Mutating a nanobody against a PqqD family protein

The target was a PqqD family protein from Hyphomicrobiales.

Target sequence: MSENEVNLSCCLELASKVTLKAMGESEGGVLLKLDSGEMYTVNDTTVAFLETLDGKTTLSDAVGRLHGIFDVDREILESDLTSIAGELLDQKLIRIA

Starting nanobody, numbered sequentially rather than by an antibody scheme: QVQLQESGGGLVQAGGSLTLSCAVSGLSLFLANMGWFRQAPGKEREFVAAINWDGGSTYYTDSVKGRFTISRDNAKNTVFLQMNSLKPEDTAVYYCAASLLETPDGVYDDRSYAYWGQGTQVTVSS

This is the structural model for those sequences.
Amino acid sequence: MSENEVNLSCCLELASKVTLKAMGESEGGVLLKLDSGEMYTVNDTTVAFLETLDGKTTLSDAVGRLHGIFDVDREILESDLTSIAGELLDQKLIRIA
Amino acid sequence: QVQLQESGGGLVQAGGSLTLSCAVSGLSLFLANMGWFRQAPGKEREFVAAINWDGGSTYYTDSVKGRFTISRDNAKNTVFLQMNSLKPEDTAVYYCAASLLETPDGVYDDRSYAYWGQGTQVTVSS
């Protein structure tokens, strides 16, 4: 599977030694790689997405959960979350469980 | 599939103006940090301007401050670069770029951007 090929049946989780700190409602969040000290800033949608990841929730399930929260077309959210997941995987901030 | 398509390039006389557009498909613009980069012949690609995902912060390289303005229209899913008072030194291929997160490399570094357009040529004649 290529690095940026993610599908709706994938189960995702935070990568080893990566922590998420949400900064509160509408404030986004920070992902920290503990090994390198590298910090990545993410927006509210990405924080909400990351909070669904437990290694058992599929990307499809996460789309459904966020679709219930955000007033956006499901197909658009599906595409957005797939792109978000791809970029997070590429940066080794999340992994496929 | 995320696609970024630049348009609005062309030939313009020094002192003139152009507006570049970057149409984004497959990704909602309000989720993205957007940037413009340019590459002149024989030179490395350099940062021009950026606007963060909430539109509250804009960034410019020093040589374009006061002349260029980055903006976005989320309803049209399009980013703009208004270029005024153009100089021959502005001649380059201009690229639109996008990222869904802020990397430690920051907004000025092209390594921070995951998605890239094909570029549009801007030529400023003296």

All structures and outcomes were computed rather than measured, with each effect judged by comparing the scores of predicted interfaces.

The first variant was L101N+E102Q, in the nanobody's CDR3. L101 had rested against target Y40, E87 and L88, while E102 lay against target T41 and shared a backbone-to-backbone hydrogen bond with it. The pair was predicted to bind far worse than the starting design, which remained the baseline, the best design so far. No reliable pose emerged. A polar asparagine may be a poor neighbor for tyrosine and leucine, though the two mutations were not tested separately.

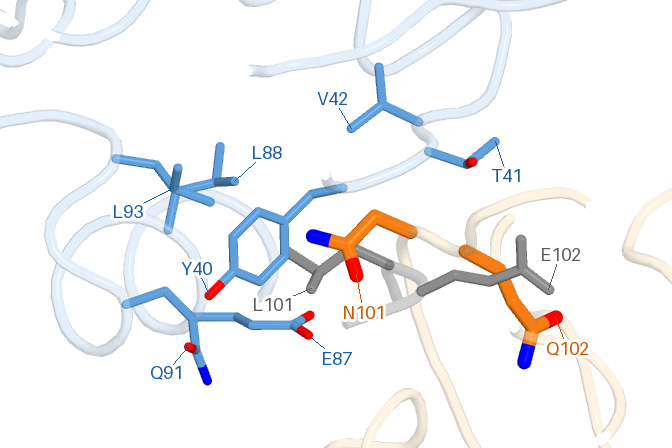
L101N+E102Q with target Y40, T41, E87 and L88, showing old side chains in gray, new ones in orange and target residues in blue. Dashes in these pictures mark polar contacts in a single prediction; the text follows the consensus of the predictions, so the two can differ.

E102K+A114P reversed the charge beside target T41 and put proline in place of a CDR3 alanine that touched target E87. By the score, this variant was far inferior. K102 kept the backbone bond but no longer nestled against T41, and P114 still met E87. Nanobody L100 and L101 gained contacts, while L31 lost its bond to target N43. The charge reversal or a backbone stiffened by proline could have been responsible.

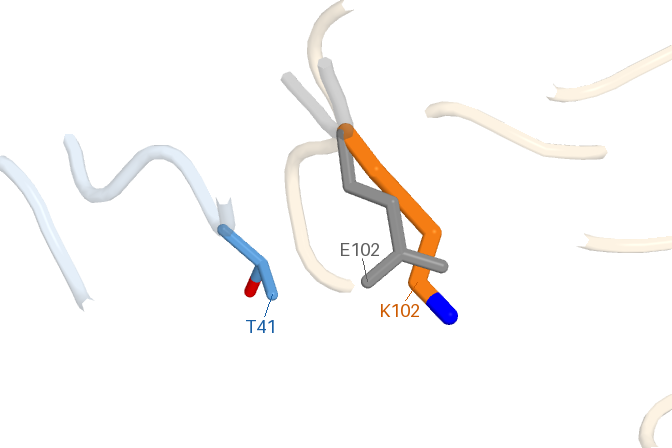
E102K beside target T41.

D54Y+E102N changed a CDR2 aspartate that had no stable contact with the target, along with the glutamate paired with target T41. Predicted binding was far worse than for the baseline. The complex could not be modelled with confidence, so there were no contacts to show whether the added aromatic ring or the shorter, neutral side chain mattered more.

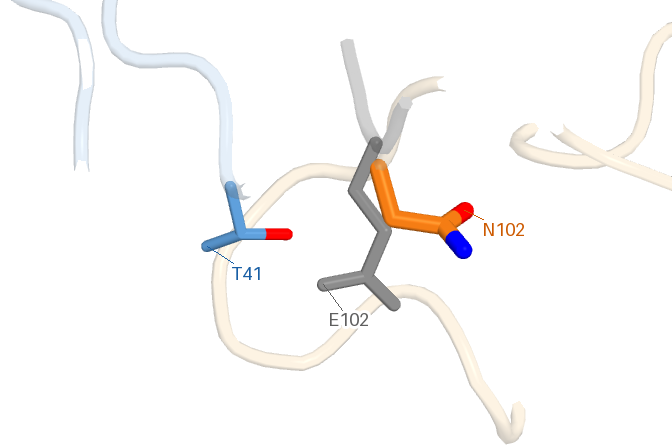
E102N next to target T41.

S99R placed arginine at a CDR3 position where serine had hydrogen-bonded to target E87. The variant was predicted to bind far worse, and its placement on the target was uncertain. Arginine can form a salt bridge with glutamate, but only with room to adopt the necessary geometry, and it may have been too long for this site.

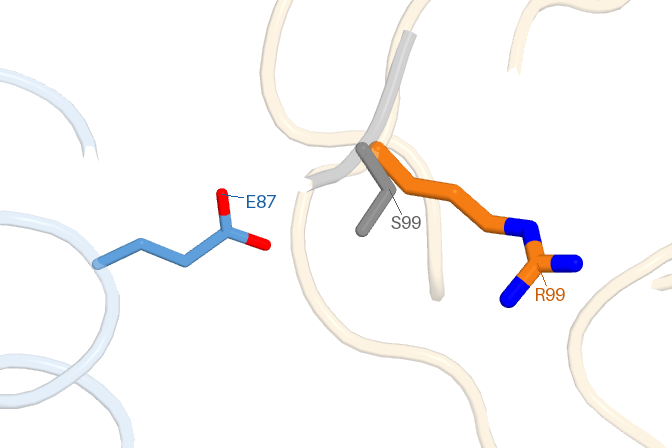
S99R with target E87.

S99K replaced the same serine, the partner of target E87, with lysine. It was inferior to the baseline by the score. K99 only grazed E87, with no hydrogen bond. Although some contacts appeared elsewhere, nanobody W53 and E102 lost their close fit with target T41, and P104 drew away from target E38. As with arginine, accommodating a long side chain probably cost more than the opposite charges returned.

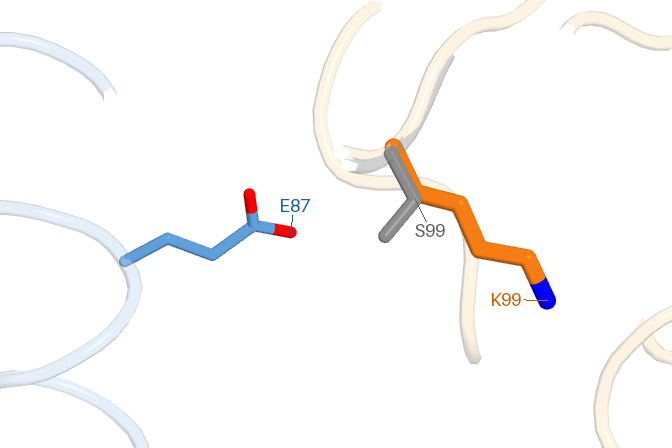
S99K with target E87.

L101I exchanged the leucine lying against target Y40, E87 and L88 for its isomer. This variant was predicted to bind better and became the baseline. I101 kept those neighbors, reached target V42 as well, and made a backbone hydrogen bond to E87. Isoleucine is similarly hydrophobic but branches nearer the backbone, a shape that seemed to fit better between the target's strand and helix.

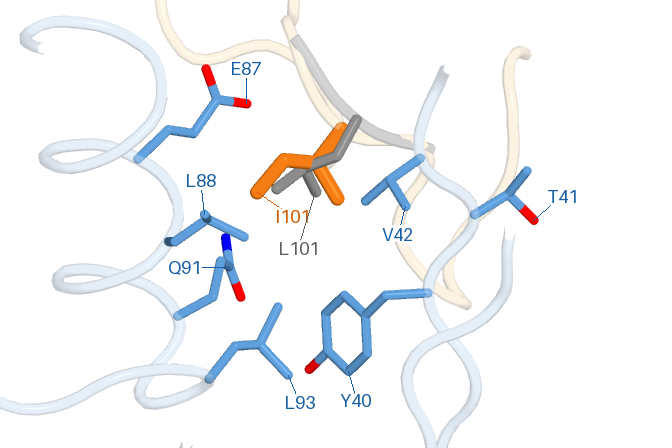
L101I among target Y40, V42, E87 and L88.

On that background, L27T altered a CDR1 leucine that only brushed target D80 and S83. The result was far inferior by the score. T27 formed a hydrogen bond to D80, and nanobody Q1 and L29 picked up contacts. However, G26 lost its bond to target S79, and L31 lost its hold on target N43 and T45. The leucine may have supported the shape of CDR1, a role that a new hydrogen bond could not replace.

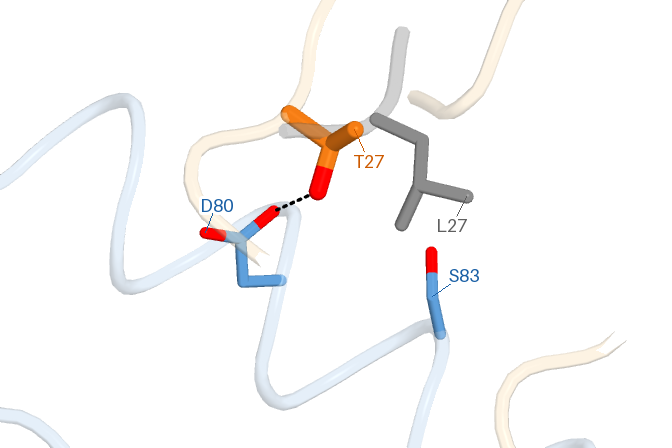
L27T near target D80 and S83.

I101M+P104I changed the isoleucine seated among target Y40, V42, E87 and L88, and a CDR3 proline that touched target E38 and Y40. Together they were predicted to bind far worse, and they yielded no trustworthy pose. Both mutations kept hydrophobic character while adding flexibility, so a loss of shape or rigidity is plausible, although neither can be singled out.

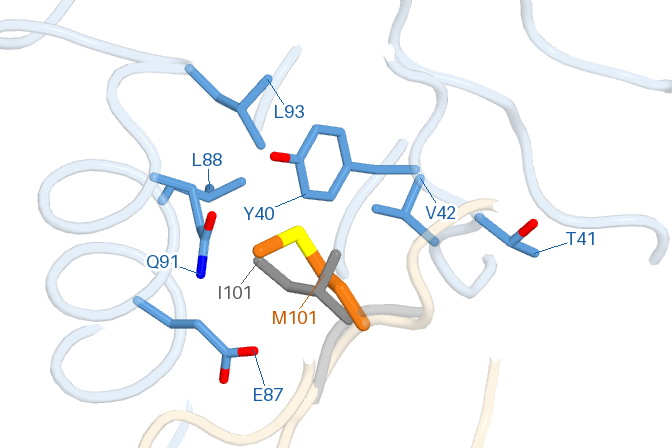
I101M among target Y40, V42, E87 and L88.

E102L+T103R replaced adjacent CDR3 residues, the glutamate paired with target T41 and a threonine leaning on target Y40. The score placed this variant as inferior to the baseline. L102 preserved the backbone pairing, R103 still met Y40, and I101 reached target Q91, but nanobody P104 lost contact with target E38 and Y40. That loosening may explain the result, and either mutation could have caused it.

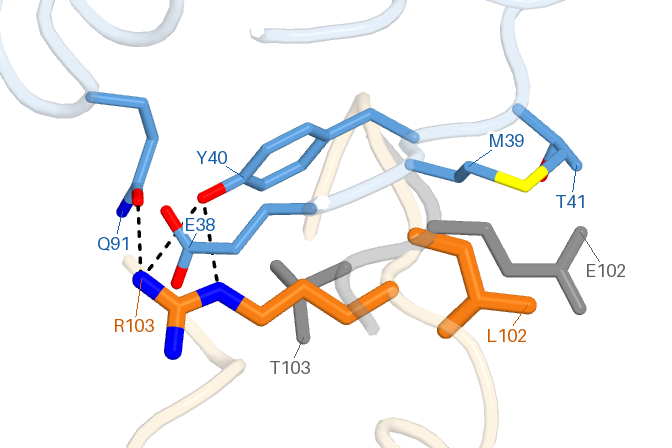
E102L+T103R with target E38, Y40, T41 and Q91.

W53E+E102K removed the CDR2 tryptophan that covered target T41, V42 and N43, and put lysine in place of the glutamate beside T41. This combination was predicted to bind worse. K102 retained the contacts of its position, but E53 was left with only a glancing touch on N43. Nanobody S28, L31 and S99 also lost hydrogen bonds. A smaller, charged side chain probably could not replace the broad ring, though K102 may have contributed.

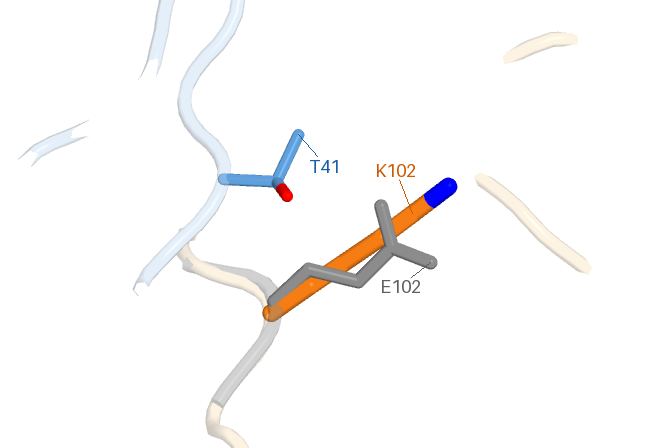
E102K alongside target T41.

L100K put a charge where a CDR3 leucine had lain along target helix residues S83, I84 and E87, its backbone bonded to E87. By the score it was inferior. K100 hydrogen-bonded to S83 and still touched I84, but lost E87 as the nanobody shifted. In CDR1, L29 found new partners while G26 and S28 lost their bonds to target S79 and D80. A nonpolar side chain here appeared to help hold the nanobody in register along the helix.

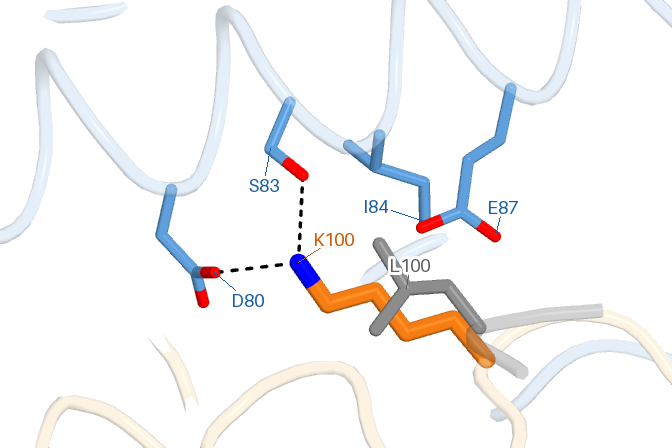
L100K with target D80, S83, I84 and E87.

S99V+T103R replaced the serine bonded to target E87 and the threonine resting on target Y40. The pair was predicted to bind better, and both mutations joined L101I in the baseline. V99 made only faint contact with E87, so the serine's hydrogen bond was evidently dispensable in this combination. R103 kept Y40 and extended to target Q91. Its longer reach may have helped, or the compact, branched valine may have steadied the loop. Neither was tested alone, and T103R had been part of an inferior variant when paired with E102L.

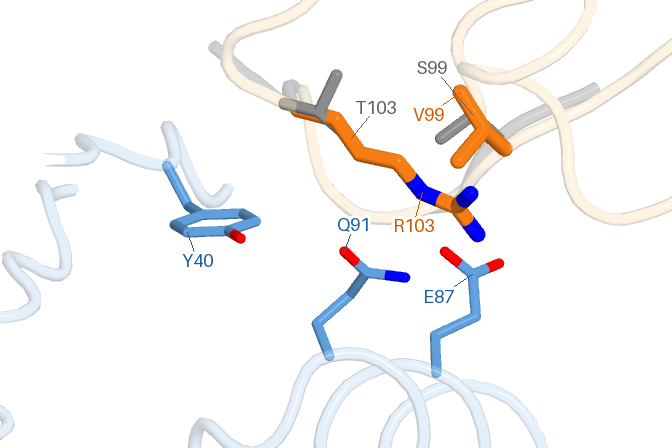
S99V+T103R with target Y40, E87 and Q91.

L27Y introduced an aromatic ring at the CDR1 leucine that skimmed target D80 and S83. Against the new baseline, it was predicted to bind far worse. Y27 scarcely reached D80. Nanobody L29 and F30 gained contacts, but G26 and S28 lost hydrogen bonds and L31 left target T45. Both a smaller and a larger replacement had now rearranged the contacts of CDR1, strengthening the inference that L27 shaped the loop.

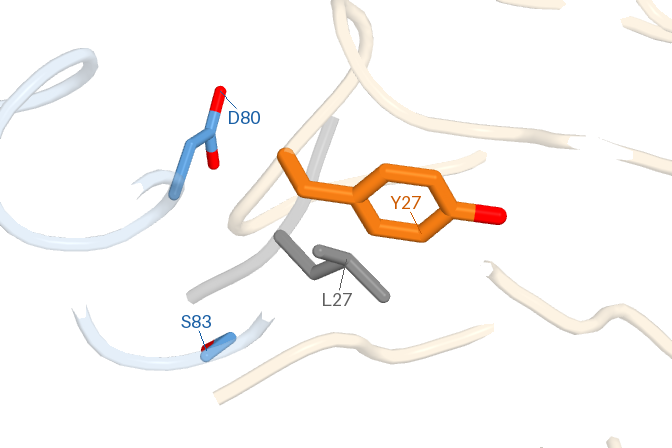
L27Y near target D80 and S83.

S28K+Y115S changed a CDR1 serine that bonded to target D80 through both backbone and side chain, and a CDR3 tyrosine in light contact with target S83 and E87. This variant proved far inferior by the score. K28 kept the backbone bond and lay against target I76, but the side-chain bond was gone. S115 made no lasting contact, and nanobody W53 slipped off target T41 and V42. The loss of either the serine hydroxyl or the tyrosine's bulk could have mattered.

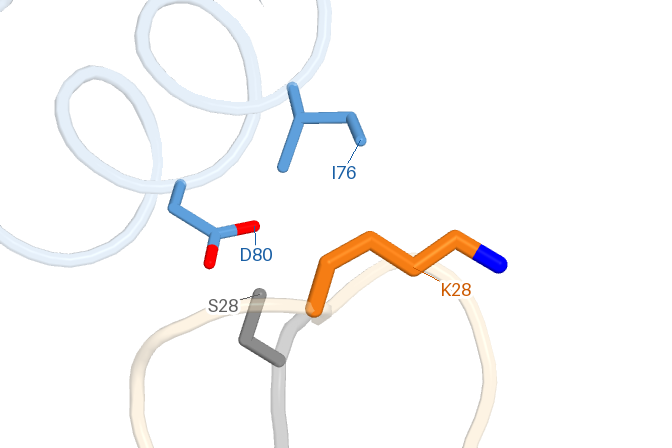
S28K with target I76 and D80.

L100N offered a neutral amide in place of the leucine on target S83, I84 and E87. Binding was predicted to be worse. N100 lost contact with S83, even as it and nanobody Y115 gained hydrogen bonds to E87. Polar groups must give up water to bond with each other, so such gains can be worth little. Together with L100K, this suggested a preference for a hydrophobic side chain near target I84.

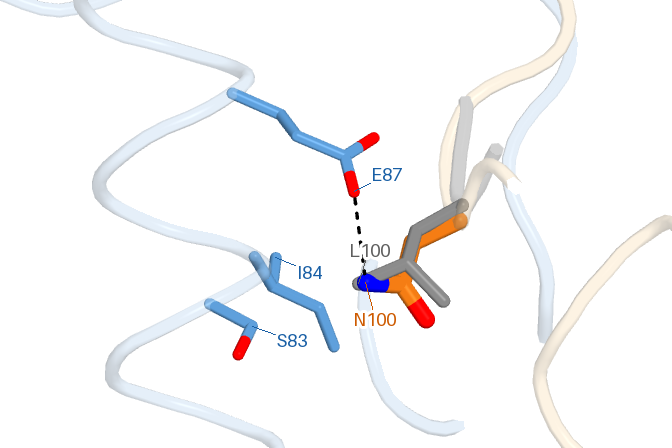
L100N with target S83, I84 and E87.

F30S+S112G shrank a CDR1 phenylalanine and a CDR3 serine, neither of which consistently touched the target. The variant was superior by the score, and both mutations were carried forward. The new residues made no stable contacts either, so the interface contacts did not explain the gain. An indirect effect on loop conformation is possible.

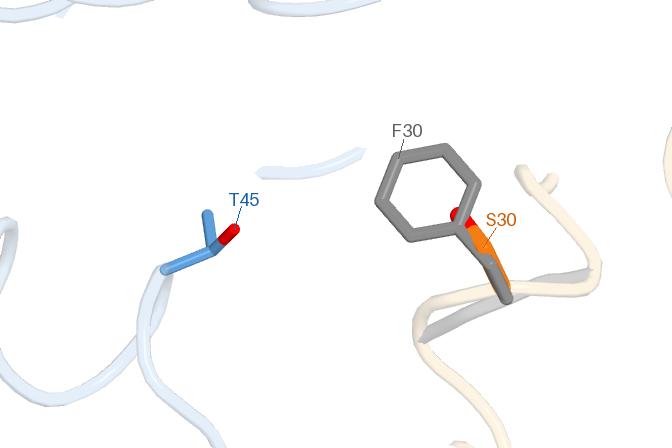
F30S with target T45.

E102N+R103T shortened the glutamate paired with target T41 and restored threonine where arginine had spanned target Y40 and Q91. It was predicted to bind worse than the baseline. N102 held the same contacts as the glutamate, whereas T103 touched Y40 but fell short of Q91. That fits a useful role for the arginine's reach, although removing the charge at position 102 may also have counted.

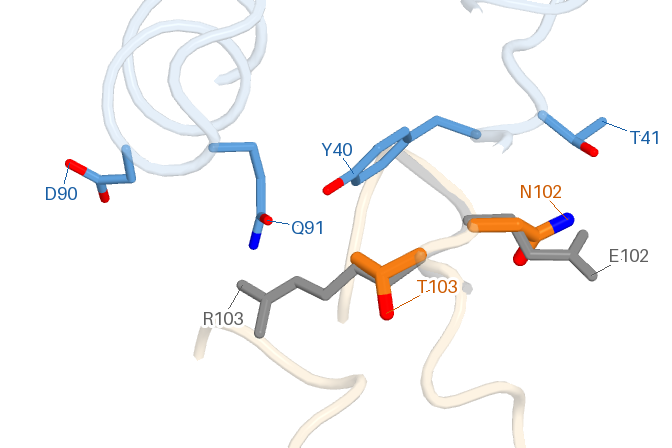
E102N+R103T with target Y40, T41, D90 and Q91.

L31W+A114D enlarged a CDR1 leucine that sat against target T45 and D80, its backbone bonded to target N43, and put aspartate in place of the alanine touching target E87. The score rated it far inferior, and no dependable pose was found. Tryptophan may have overfilled the leucine's space, aspartate may have repelled E87, or both.

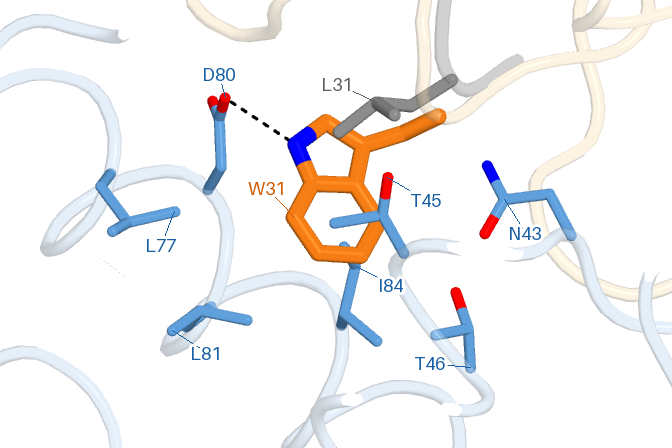
L31W among target N43, T45, D80 and I84.

The best design overall carried F30S+S99V+L101I+T103R+S112G. It was predicted to bind far better than the starting nanobody, and its interface was modelled with confidence.

Final sequence: QVQLQESGGGLVQAGGSLTLSCAVSGLSLSLANMGWFRQAPGKEREFVAAINWDGGSTYYTDSVKGRFTISRDNAKNTVFLQMNSLKPEDTAVYYCAAVLIERPDGVYDDRGYAYWGQGTQVTVSS

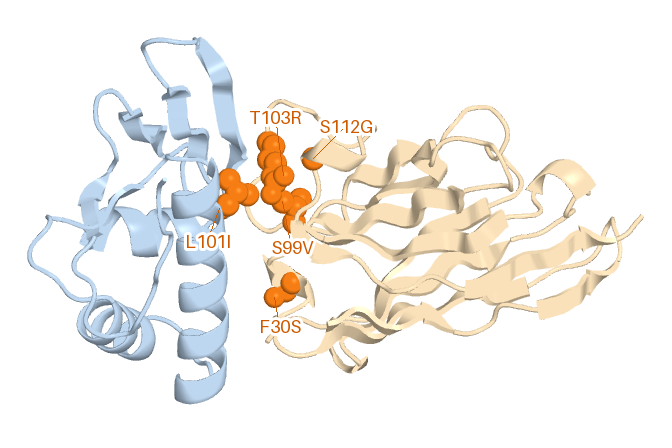
The whole final complex, with the target in pale blue, the nanobody in pale orange and the side chains that differ from the start as orange spheres.

The predictions favored a binder whose CDR3 bridged the target's strand at E38 to V42 and its helix at S83 to Q91. At the center they preferred hydrophobic side chains, with leucine at binder position 100 and isoleucine at 101, the only improvement traced to a single mutation. Binder E102 paired its backbone with target T41, and every variant that replaced it was inferior, though always with a second mutation present. Compact V99 and long R103 were favored together, as were S30 and G112. Binder P104, A114 and Y115 lined the edges of this patch, and the broad ring of W53 covered target T41 to N43. In CDR1, G26 and the small, polar S28 bonded to target S79 and D80, L31 met target N43, T45 and D80, and L27 was best kept despite its slight contact.

The predictions disfavored long cationic side chains at binder position 99, polar ones at 100, and threonine or tyrosine at 27. Less certainly, because the mutations came in pairs, they argued against extra bulk at 28 or 31, an acid at 53, asparagine or methionine at 101, and proline or aspartate at 114. Against this target, a close hydrophobic fit and undisturbed backbone hydrogen bonds generally counted for more than an added polar bond or a positive charge placed near an acid.